# Mutational analysis of a minibinder against a twin-arginine signal domain protein

The target was a twin-arginine translocation signal domain-containing protein from Alphaproteobacteria.

Target sequence: MNLRTTDRRDVLKFATAAMAAALALQPGSGHALGSRNSMIYQLRIYEIFEHNKAAFHARFRDHAVRIMKTYGFDFASLWETATPEKTEFVYLLRWPDAETMKASWDRFMADQEWQRIKDETGARDGKMVGAIEDRAMQAVDYAPRI

Starting minibinder sequence: MLIKQTISQDGIRVDVRELRRNPDGRYTLTMVVRADGEERELELESPVPTFYFYVRQDGINVMVFVRFDEARREFSFRDGRV

The two are predicted to dock like this:
Amino acid sequence: MNLRTTDRRDVLKFATAAMAAALALQPGSGHALGSRNSMIYQLRIYEIFEHNKAAFHARFRDHAVRIMKTYGFDFASLWETATPEKTEFVYLLRWPDAETMKASWDRFMADQEWQRIKDETGARDGKMVGAIEDRAMQAVDYAPRI
Amino acid sequence: MLIKQTISQDGIRVDVRELRRNPDGRYTLTMVVRADGEERELELESPVPTFYFYVRQDGINVMVFVRFDEARREFSFRDGRV
Repeated sequence: MNLRTTDRRDVLKFATAAMAAALALQPGSGHALGSRNSMIYQLRIYEIFEHNKAAFHARFRDHAVRIMKTYGFDFASLWETATPEKTEFVYLLRWPDAETMKASWDRFMADQEWQRIKDETGARDGKMVGAIEDRAMQAVDYAPRI
Repeated sequence: MLIKQTISQDGIRVDVRELRRNPDGRYTLTMVVRADGEERELELESPVPTFYFYVRQDGINVMVFVRFDEARREFSFRDGRV
């Protein structure tokens, strides 16, 4: 029980901006890390389901990617997991900064075409996405460029 | 604009305190979020009346979206699954 150490009035805003705050707190971060590794990478890991993953991929491929790009989403890559224990869809986004990430997500989730597509495909194909993990990350200085 | 509304979904409770439209056209939302036995006050900005924040649930970091419907003057949760 340590609610005061985890009790943050803006923990959820801080989670969205955690990369920027972490950069500001690191020794020397204002010198090397901030100037070279200011990009944020957002890893998204979706539970998807074998019985309708074809419908999930069709929706993502034919609709989500296009619409997300109009709001500035920059996809580094998209994958399925290659293990028999899990059916997961994984994608990695690049963001120039936390503010751009926030505004783009807010705008995308307000998009009326996307909401209509989700309603229609949900009614037709059922639930296609389960749990979603989300990790905002910054490159370490020895990382290959991606 | 002062809007007091409580919404709940999947163990997440949001008590909206205020929604302002800033001079630059962005929105500022003040609310209290209760999830996973914790309570936090948040202030969020967005260029549209849709906002997201994270909660921790069952060891997973979950993006939660709320939207203000201007015609109905009501908040609701939005499905953040892509």

All structures and binding changes described here were predicted computationally, and none was measured.

## Trial 1: E38K and F53Y

Binder residues Glu38 and Phe53 lay on the fourth and fifth strands, and neither held a steady contact with the target. With lysine and tyrosine in their places, predicted binding was far weaker, and the starting design remained the parent. The variant could not be placed reliably on the target, and the contacts did not reveal whether the charge reversal or the added hydroxyl was responsible.

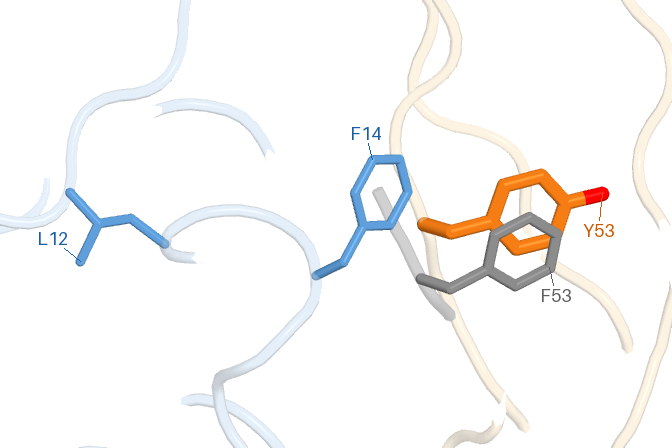
F53Y with target Leu12 and Phe14, showing the old side chain in gray, the new one in orange and target residues in blue. Only one of the repeated predictions is pictured each time, with dashes for its possible hydrogen bonds; the discussion ignores those that don't recur across predictions.

## Trial 2: G37W and V48W

Tryptophan replaced two binder loop residues: Gly37, which had no persistent target contact, and Val48, which rested against target Asp106 and Arg107. The variant greatly underperformed the parent in silico and was dropped. No dependable binding geometry emerged. Crowding against the target helix or loss of glycine's backbone freedom could have contributed, but the mutations were not tested separately.

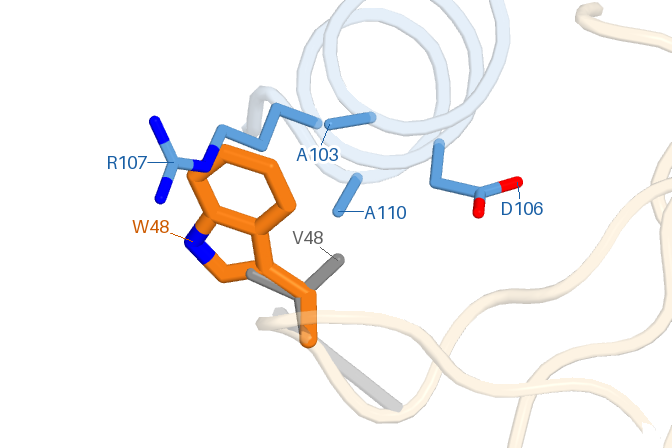
V48W superimposed on the parent's pose, with target Ala103, Asp106, Arg107 and Ala110.

## Trial 3: Y54W

Tyr54, on the binder's fifth strand, lay against target Ala15 and Asp134 and hydrogen-bonded to the latter. The tryptophan variant was far less likely to bind, by the model, and was not kept. Its position on the target was uncertain. The larger indole may have fitted poorly, and it lacked the hydroxyl that tyrosine could offer to the aspartate.

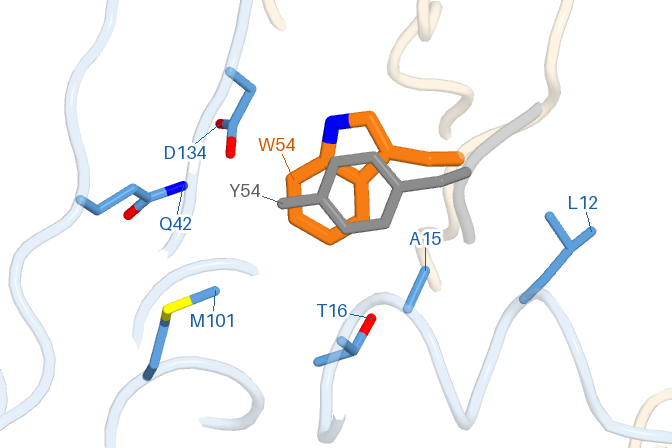
Y54W overlaid on the parent's pose, with target residues including Ala15, Gln42 and Asp134.

## Trial 4: Y52S

On the same strand, binder Tyr52 packed against target Lys102 and Trp105 and formed a backbone hydrogen bond with Asp106. Serine made predicted binding far stronger, and this variant became the parent.

Ser52 kept the backbone bond, added another to target Lys102, and hydrogen-bonded to Asp106 through its side chain. Elsewhere, binder Glu45 gained a backbone hydrogen bond to target Lys102, binder Tyr54 bonded to target Gln42, and binder Asp79 packed against target Lys118. Removing the ring probably let the strand settle closer to the target helix, with a short hydroxyl well placed for the carboxylate.

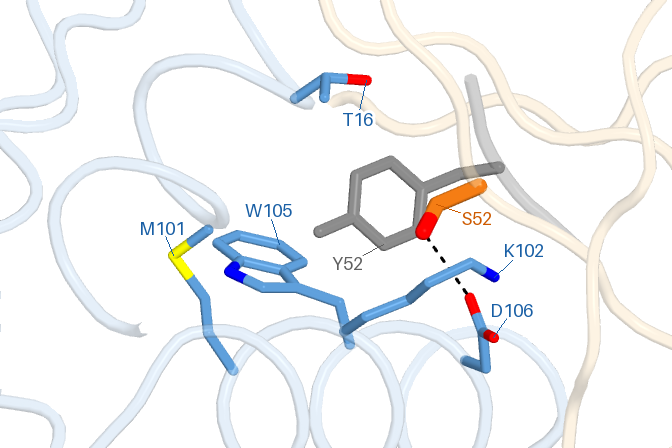
Y52S with target Met101, Lys102, Trp105 and Asp106.

## Trial 5: S52E

Binder Ser52, hydrogen-bonded to target Lys102 and Asp106, was next changed to glutamate. The result was far inferior by the score, so serine stayed. The model found no convincing bound arrangement. Glutamate would have brought a negative charge beside target Asp106 and removed a hydrogen-bond donor. Like tyrosine, it may also have been too long for this site.

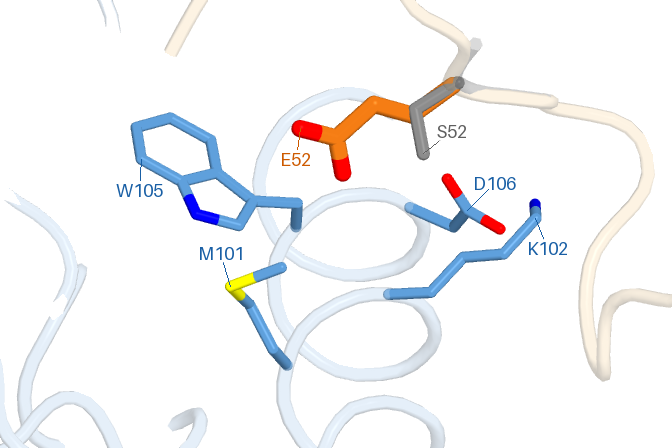
S52E laid onto the parent's pose, with target Lys102, Trp105 and Asp106.

## Trial 6: E38D

Binder Glu38, which lacked a stable partner on the target, was shortened to aspartate. The mutation was predicted to be harmless but brought no clear gain, and it was not carried forward. Asp38 also made no steady contact, consistent with a charge-preserving change outside the main interface.

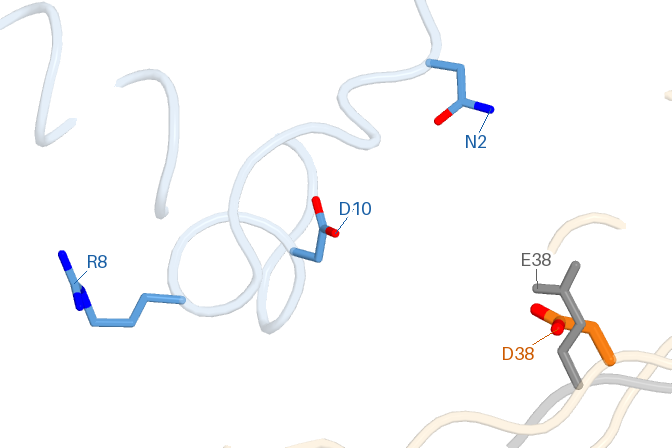
E38D with target Asn2, Arg8 and Asp10.

## Trial 7: F51K

Lysine replaced Phe51, a residue of the binder's fifth strand that only grazed target Lys102 and Asp106. This was predicted to be very harmful, and the parent was retained. No reliable complex was obtained. Such slight contacts did not explain the loss, although the phenylalanine may have supported the binder's own fold.

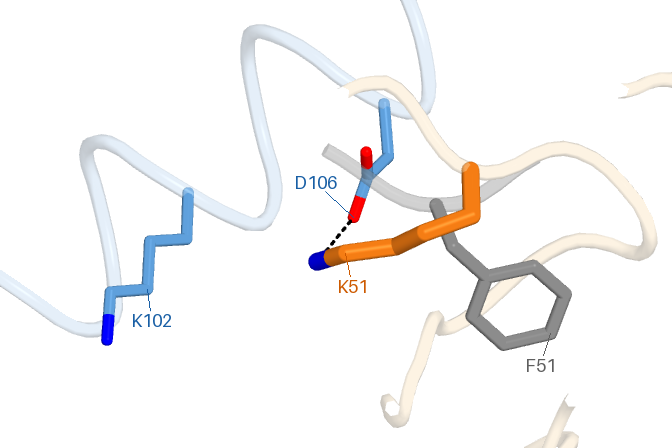
F51K with target Lys102 and Asp106.

## Trial 8: Y54N

In the parent, binder Tyr54 hydrogen-bonded to target Gln42 and Asp134 and also packed against Asp134. The asparagine variant outperformed it in silico and became the new parent, carrying both Y52S and Y54N.

Asn54 maintained a hydrogen bond to target Asp134 and engaged target Arg9 through packing and hydrogen bonding. Binder Arg40 gained a salt bridge with target Asp10, and binder Arg78 bonded to the backbone of target Met109. Taken with Y54W, this suggested that a compact polar group suited the site better than an aromatic ring.

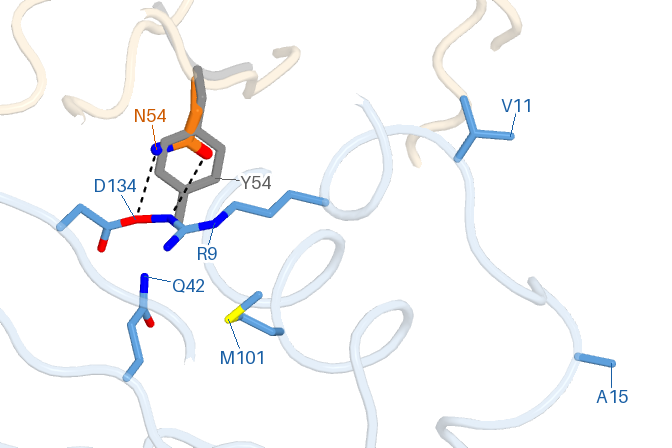
Y54N with target residues including Arg9, Gln42 and Asp134.

## Trial 9: P47D

Binder Pro47 sat in a loop against target Ala103 and Arg107. With aspartate there, predicted binding was essentially unchanged, and proline was retained. Asp47 packed against target Arg107 and formed a salt bridge with it, but no longer touched Ala103. Binder Ser46 also lost its packing against target Asp106, and binder Arg40 its salt bridge with target Asp10. The gains and losses may have cancelled.

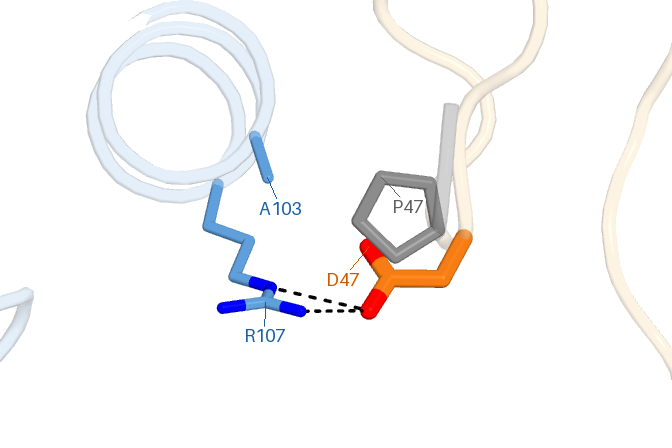
P47D with target Ala103 and Arg107.

## Trial 10: T50Y

Thr50, on the binder's fifth strand, leaned against target Met109. Its replacement by tyrosine was inferior by the score and was not adopted. Tyr50 reached target Asp106, Met109 and Ala110, but the binder shifted. Its Arg40 lost the salt bridge with target Asp10, and its Arg78 lost the bond to the target Met109 backbone. The ring apparently gained local contact at the expense of the wider fit.

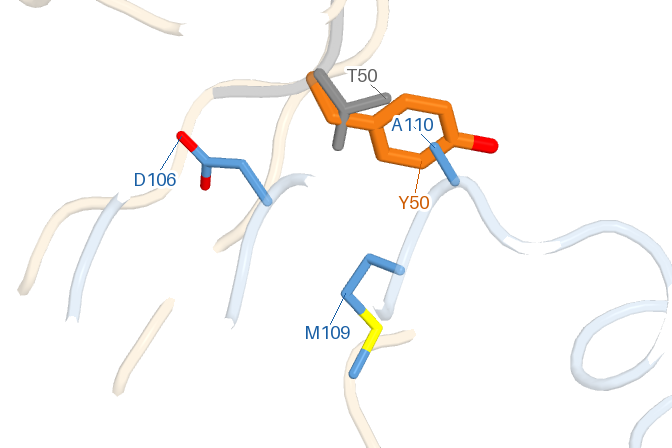
T50Y with target Asp106, Met109 and Ala110.

## Trial 11: E74R

This mutation reversed the charge of Glu74, on the binder's seventh strand and out of steady contact with the target. The variant was about as likely to bind as the parent, by the model, and was set aside. Arg74 likewise found no partner. The salt bridge between binder Arg40 and target Asp10 disappeared again, suggesting that it contributed little.

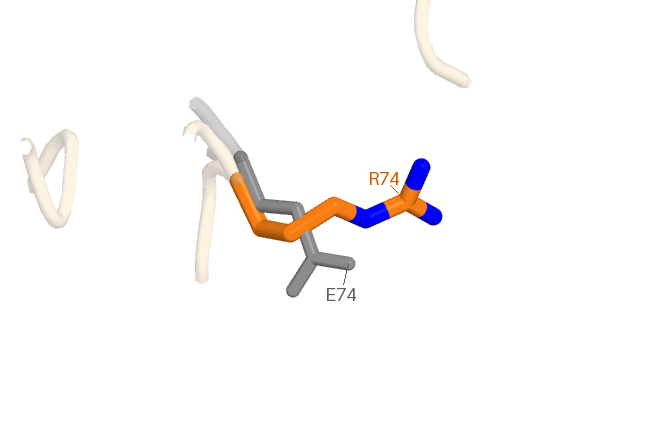
E74R, with no target residue near enough to be drawn.

## Trial 12: P49N and T50V

Two adjacent binder residues were changed together: Pro49, a loop residue without lasting target contact, and Thr50, which touched target Met109. The double variant was superior by the score and became the parent.

Asn49 brushed target Ala110, while Val50 packed against both Met109 and Ala110. Valine is close to threonine in size but nonpolar, so it may have matched this hydrophobic patch without the displacement seen with tyrosine. Removing proline may also have relaxed the loop, and neither mutation could be credited alone.

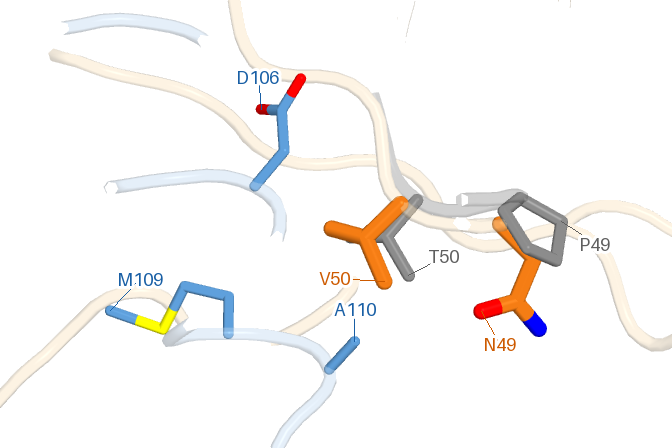
P49N and T50V with target Asp106, Met109 and Ala110.

## Trial 13: E43L and R81L

Leucine replaced binder Glu43, a fourth-strand residue with no steady target contact, and binder Arg81, in the C-terminal loop. Arg81 had packed against target Val129 and Ile132, made a backbone hydrogen bond to Lys118, and sat near the like charge of Lys127. The variant performed on a par with the parent in silico and was not kept.

Leu43 found no partner, and Leu81 preserved only the contacts with target Lys118 and Val129. The binder shifted, its Val82 gaining contact with target Met68 and its Asp79 losing a salt bridge with target Lys118. Relief of charge repulsion may have been offset by the lost interactions.

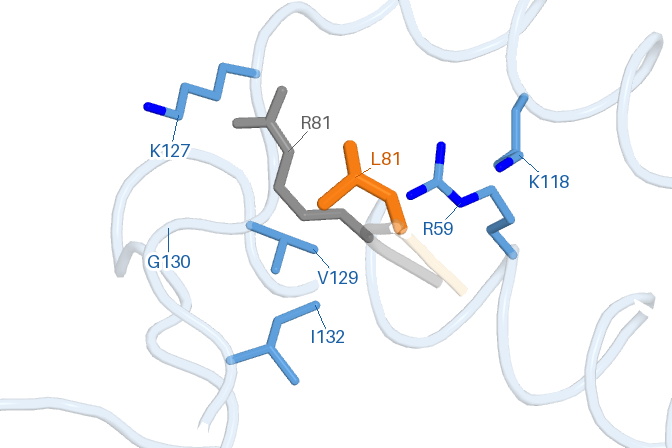
R81L with target residues including Lys118, Lys127, Val129 and Ile132.

## Trial 14: F65E

Phe65, on the binder's sixth strand, rested on target Trp105 and Met109. Predicted binding was far weaker with glutamate, and phenylalanine was retained. The variant had no well-defined position on the target. The likely cause was the exchange of aromatic packing for a carboxylate, which is costly to bury against nonpolar side chains.

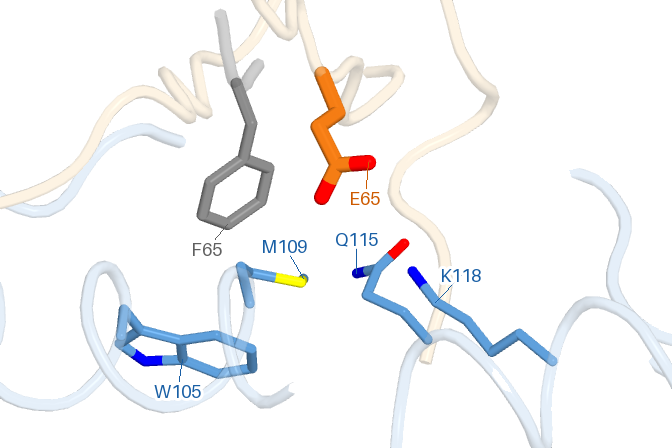
F65E with target Trp105, Met109, Gln115 and Lys118.

## Trial 15: R78L and R81S

Both arginines of the binder's C-terminal loop were replaced. Arg78 had packed against target Met109 and Gln115 and bonded to the Met109 backbone, while Arg81 had contacted target Lys118, Val129 and Ile132. The variant was equivalent by the score, and the parent stood.

Leu78 kept only the packing against target Met109. Ser81 kept the backbone bond to target Lys118 and the contact with Val129. Binder Val50 and Val82 gained packing against target Asp106 and Met68, respectively. Neither arginine side chain appeared essential, although these new contacts may have compensated.

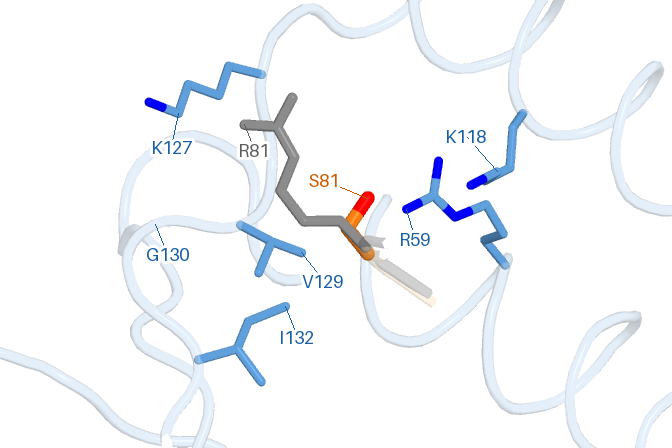
R81S with target residues including Lys118, Lys127, Val129 and Ile132.

## Trial 16: I60L and R78L

Binder Ile60, on the sixth strand against target Glu133, was changed to leucine together with binder Arg78, the partner of target Met109 and Gln115. The pair was predicted to be neutral and was not carried forward. Leu60 still touched target Glu133, Leu78 held only its packing against target Met109, and binder Val50 again reached target Asp106. Leucine seemed to supply adequate packing at both sites.

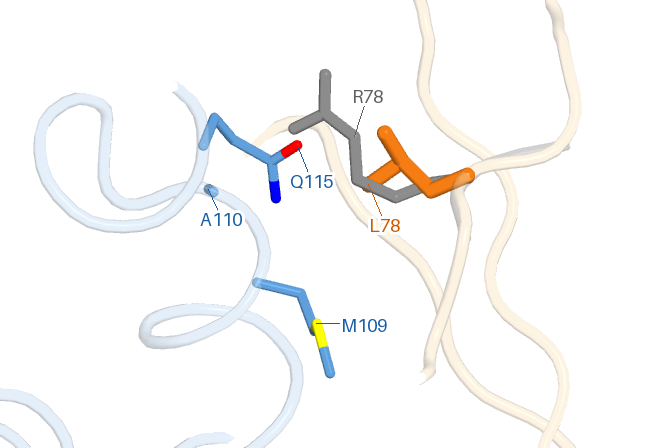
R78L with target Met109, Ala110 and Gln115.

## Trial 17: R40K

Arg40, on the binder's fourth strand, had no steady target contact in this parent. Lysine left predicted binding about the same, so the parent was kept. Lys40 made only a glancing contact with target Thr16, and the binder shifted on the target. This conservative exchange probably mattered little because the position was peripheral.

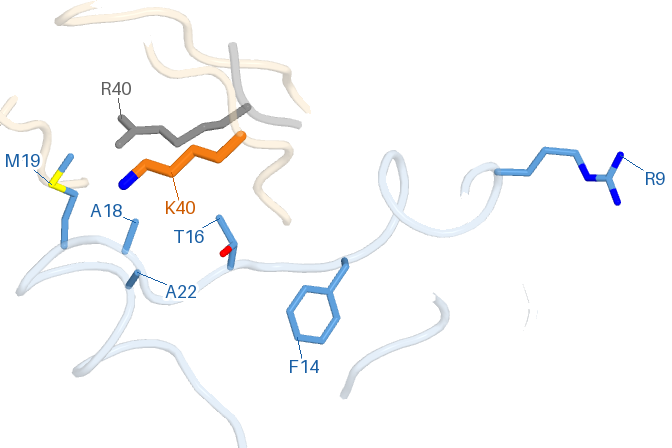
R40K with target residues including Arg9, Phe14 and Thr16.

## Final design: P49N, T50V, Y52S and Y54N

The best design was the variant from trial 12, whose predicted binding was far stronger than that of the start and whose interface was modelled with confidence.

Final minibinder sequence: MLIKQTISQDGIRVDVRELRRNPDGRYTLTMVVRADGEERELELESPVNVFSFNVRQDGINVMVFVRFDEARREFSFRDGRV

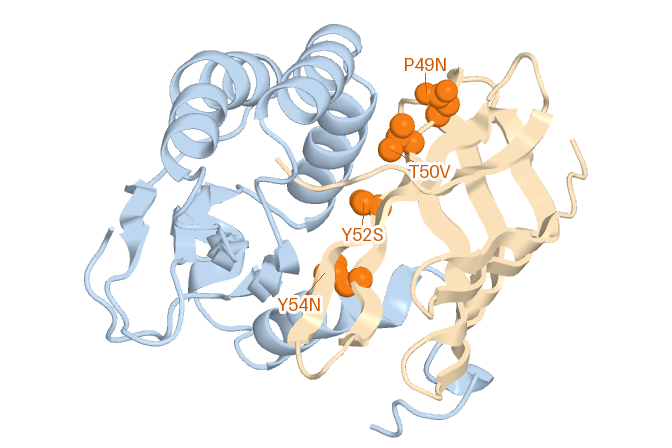
The final complex, with the target in pale blue, the binder in pale orange and side chains that differ from the start as orange spheres.

The predictions favored a close fit against the target helix bearing Lys102, Trp105, Asp106 and Met109. Binder position 52 was best served by a small hydrogen-bond donor facing target Asp106, and position 54 by a compact amide facing target Asp134. Nonpolar packing came from binder Phe65 on target Trp105 and Met109, and from binder Val50, favored together with Asn49, on target Met109 and Ala110. Binder Met63 also touched target Trp105, and binder Val82 sat among target Tyr46, Phe60, Trp105, Phe108 and Trp114. Both sites appeared suited to hydrophobic side chains, though neither was varied.

The predictions disfavored large aromatic rings at binder positions 50, 52 and 54, glutamate at 52 or 65, and lysine at 51, as well as the pairs G37W with V48W and E38K with F53Y. The substitutions tried at positions 40, 43, 47, 60, 74, 78 and 81 were tolerated without benefit. Overall, the model preferred short, chemically matched side chains around an intact hydrophobic center to added bulk or extra salt bridges at the rim.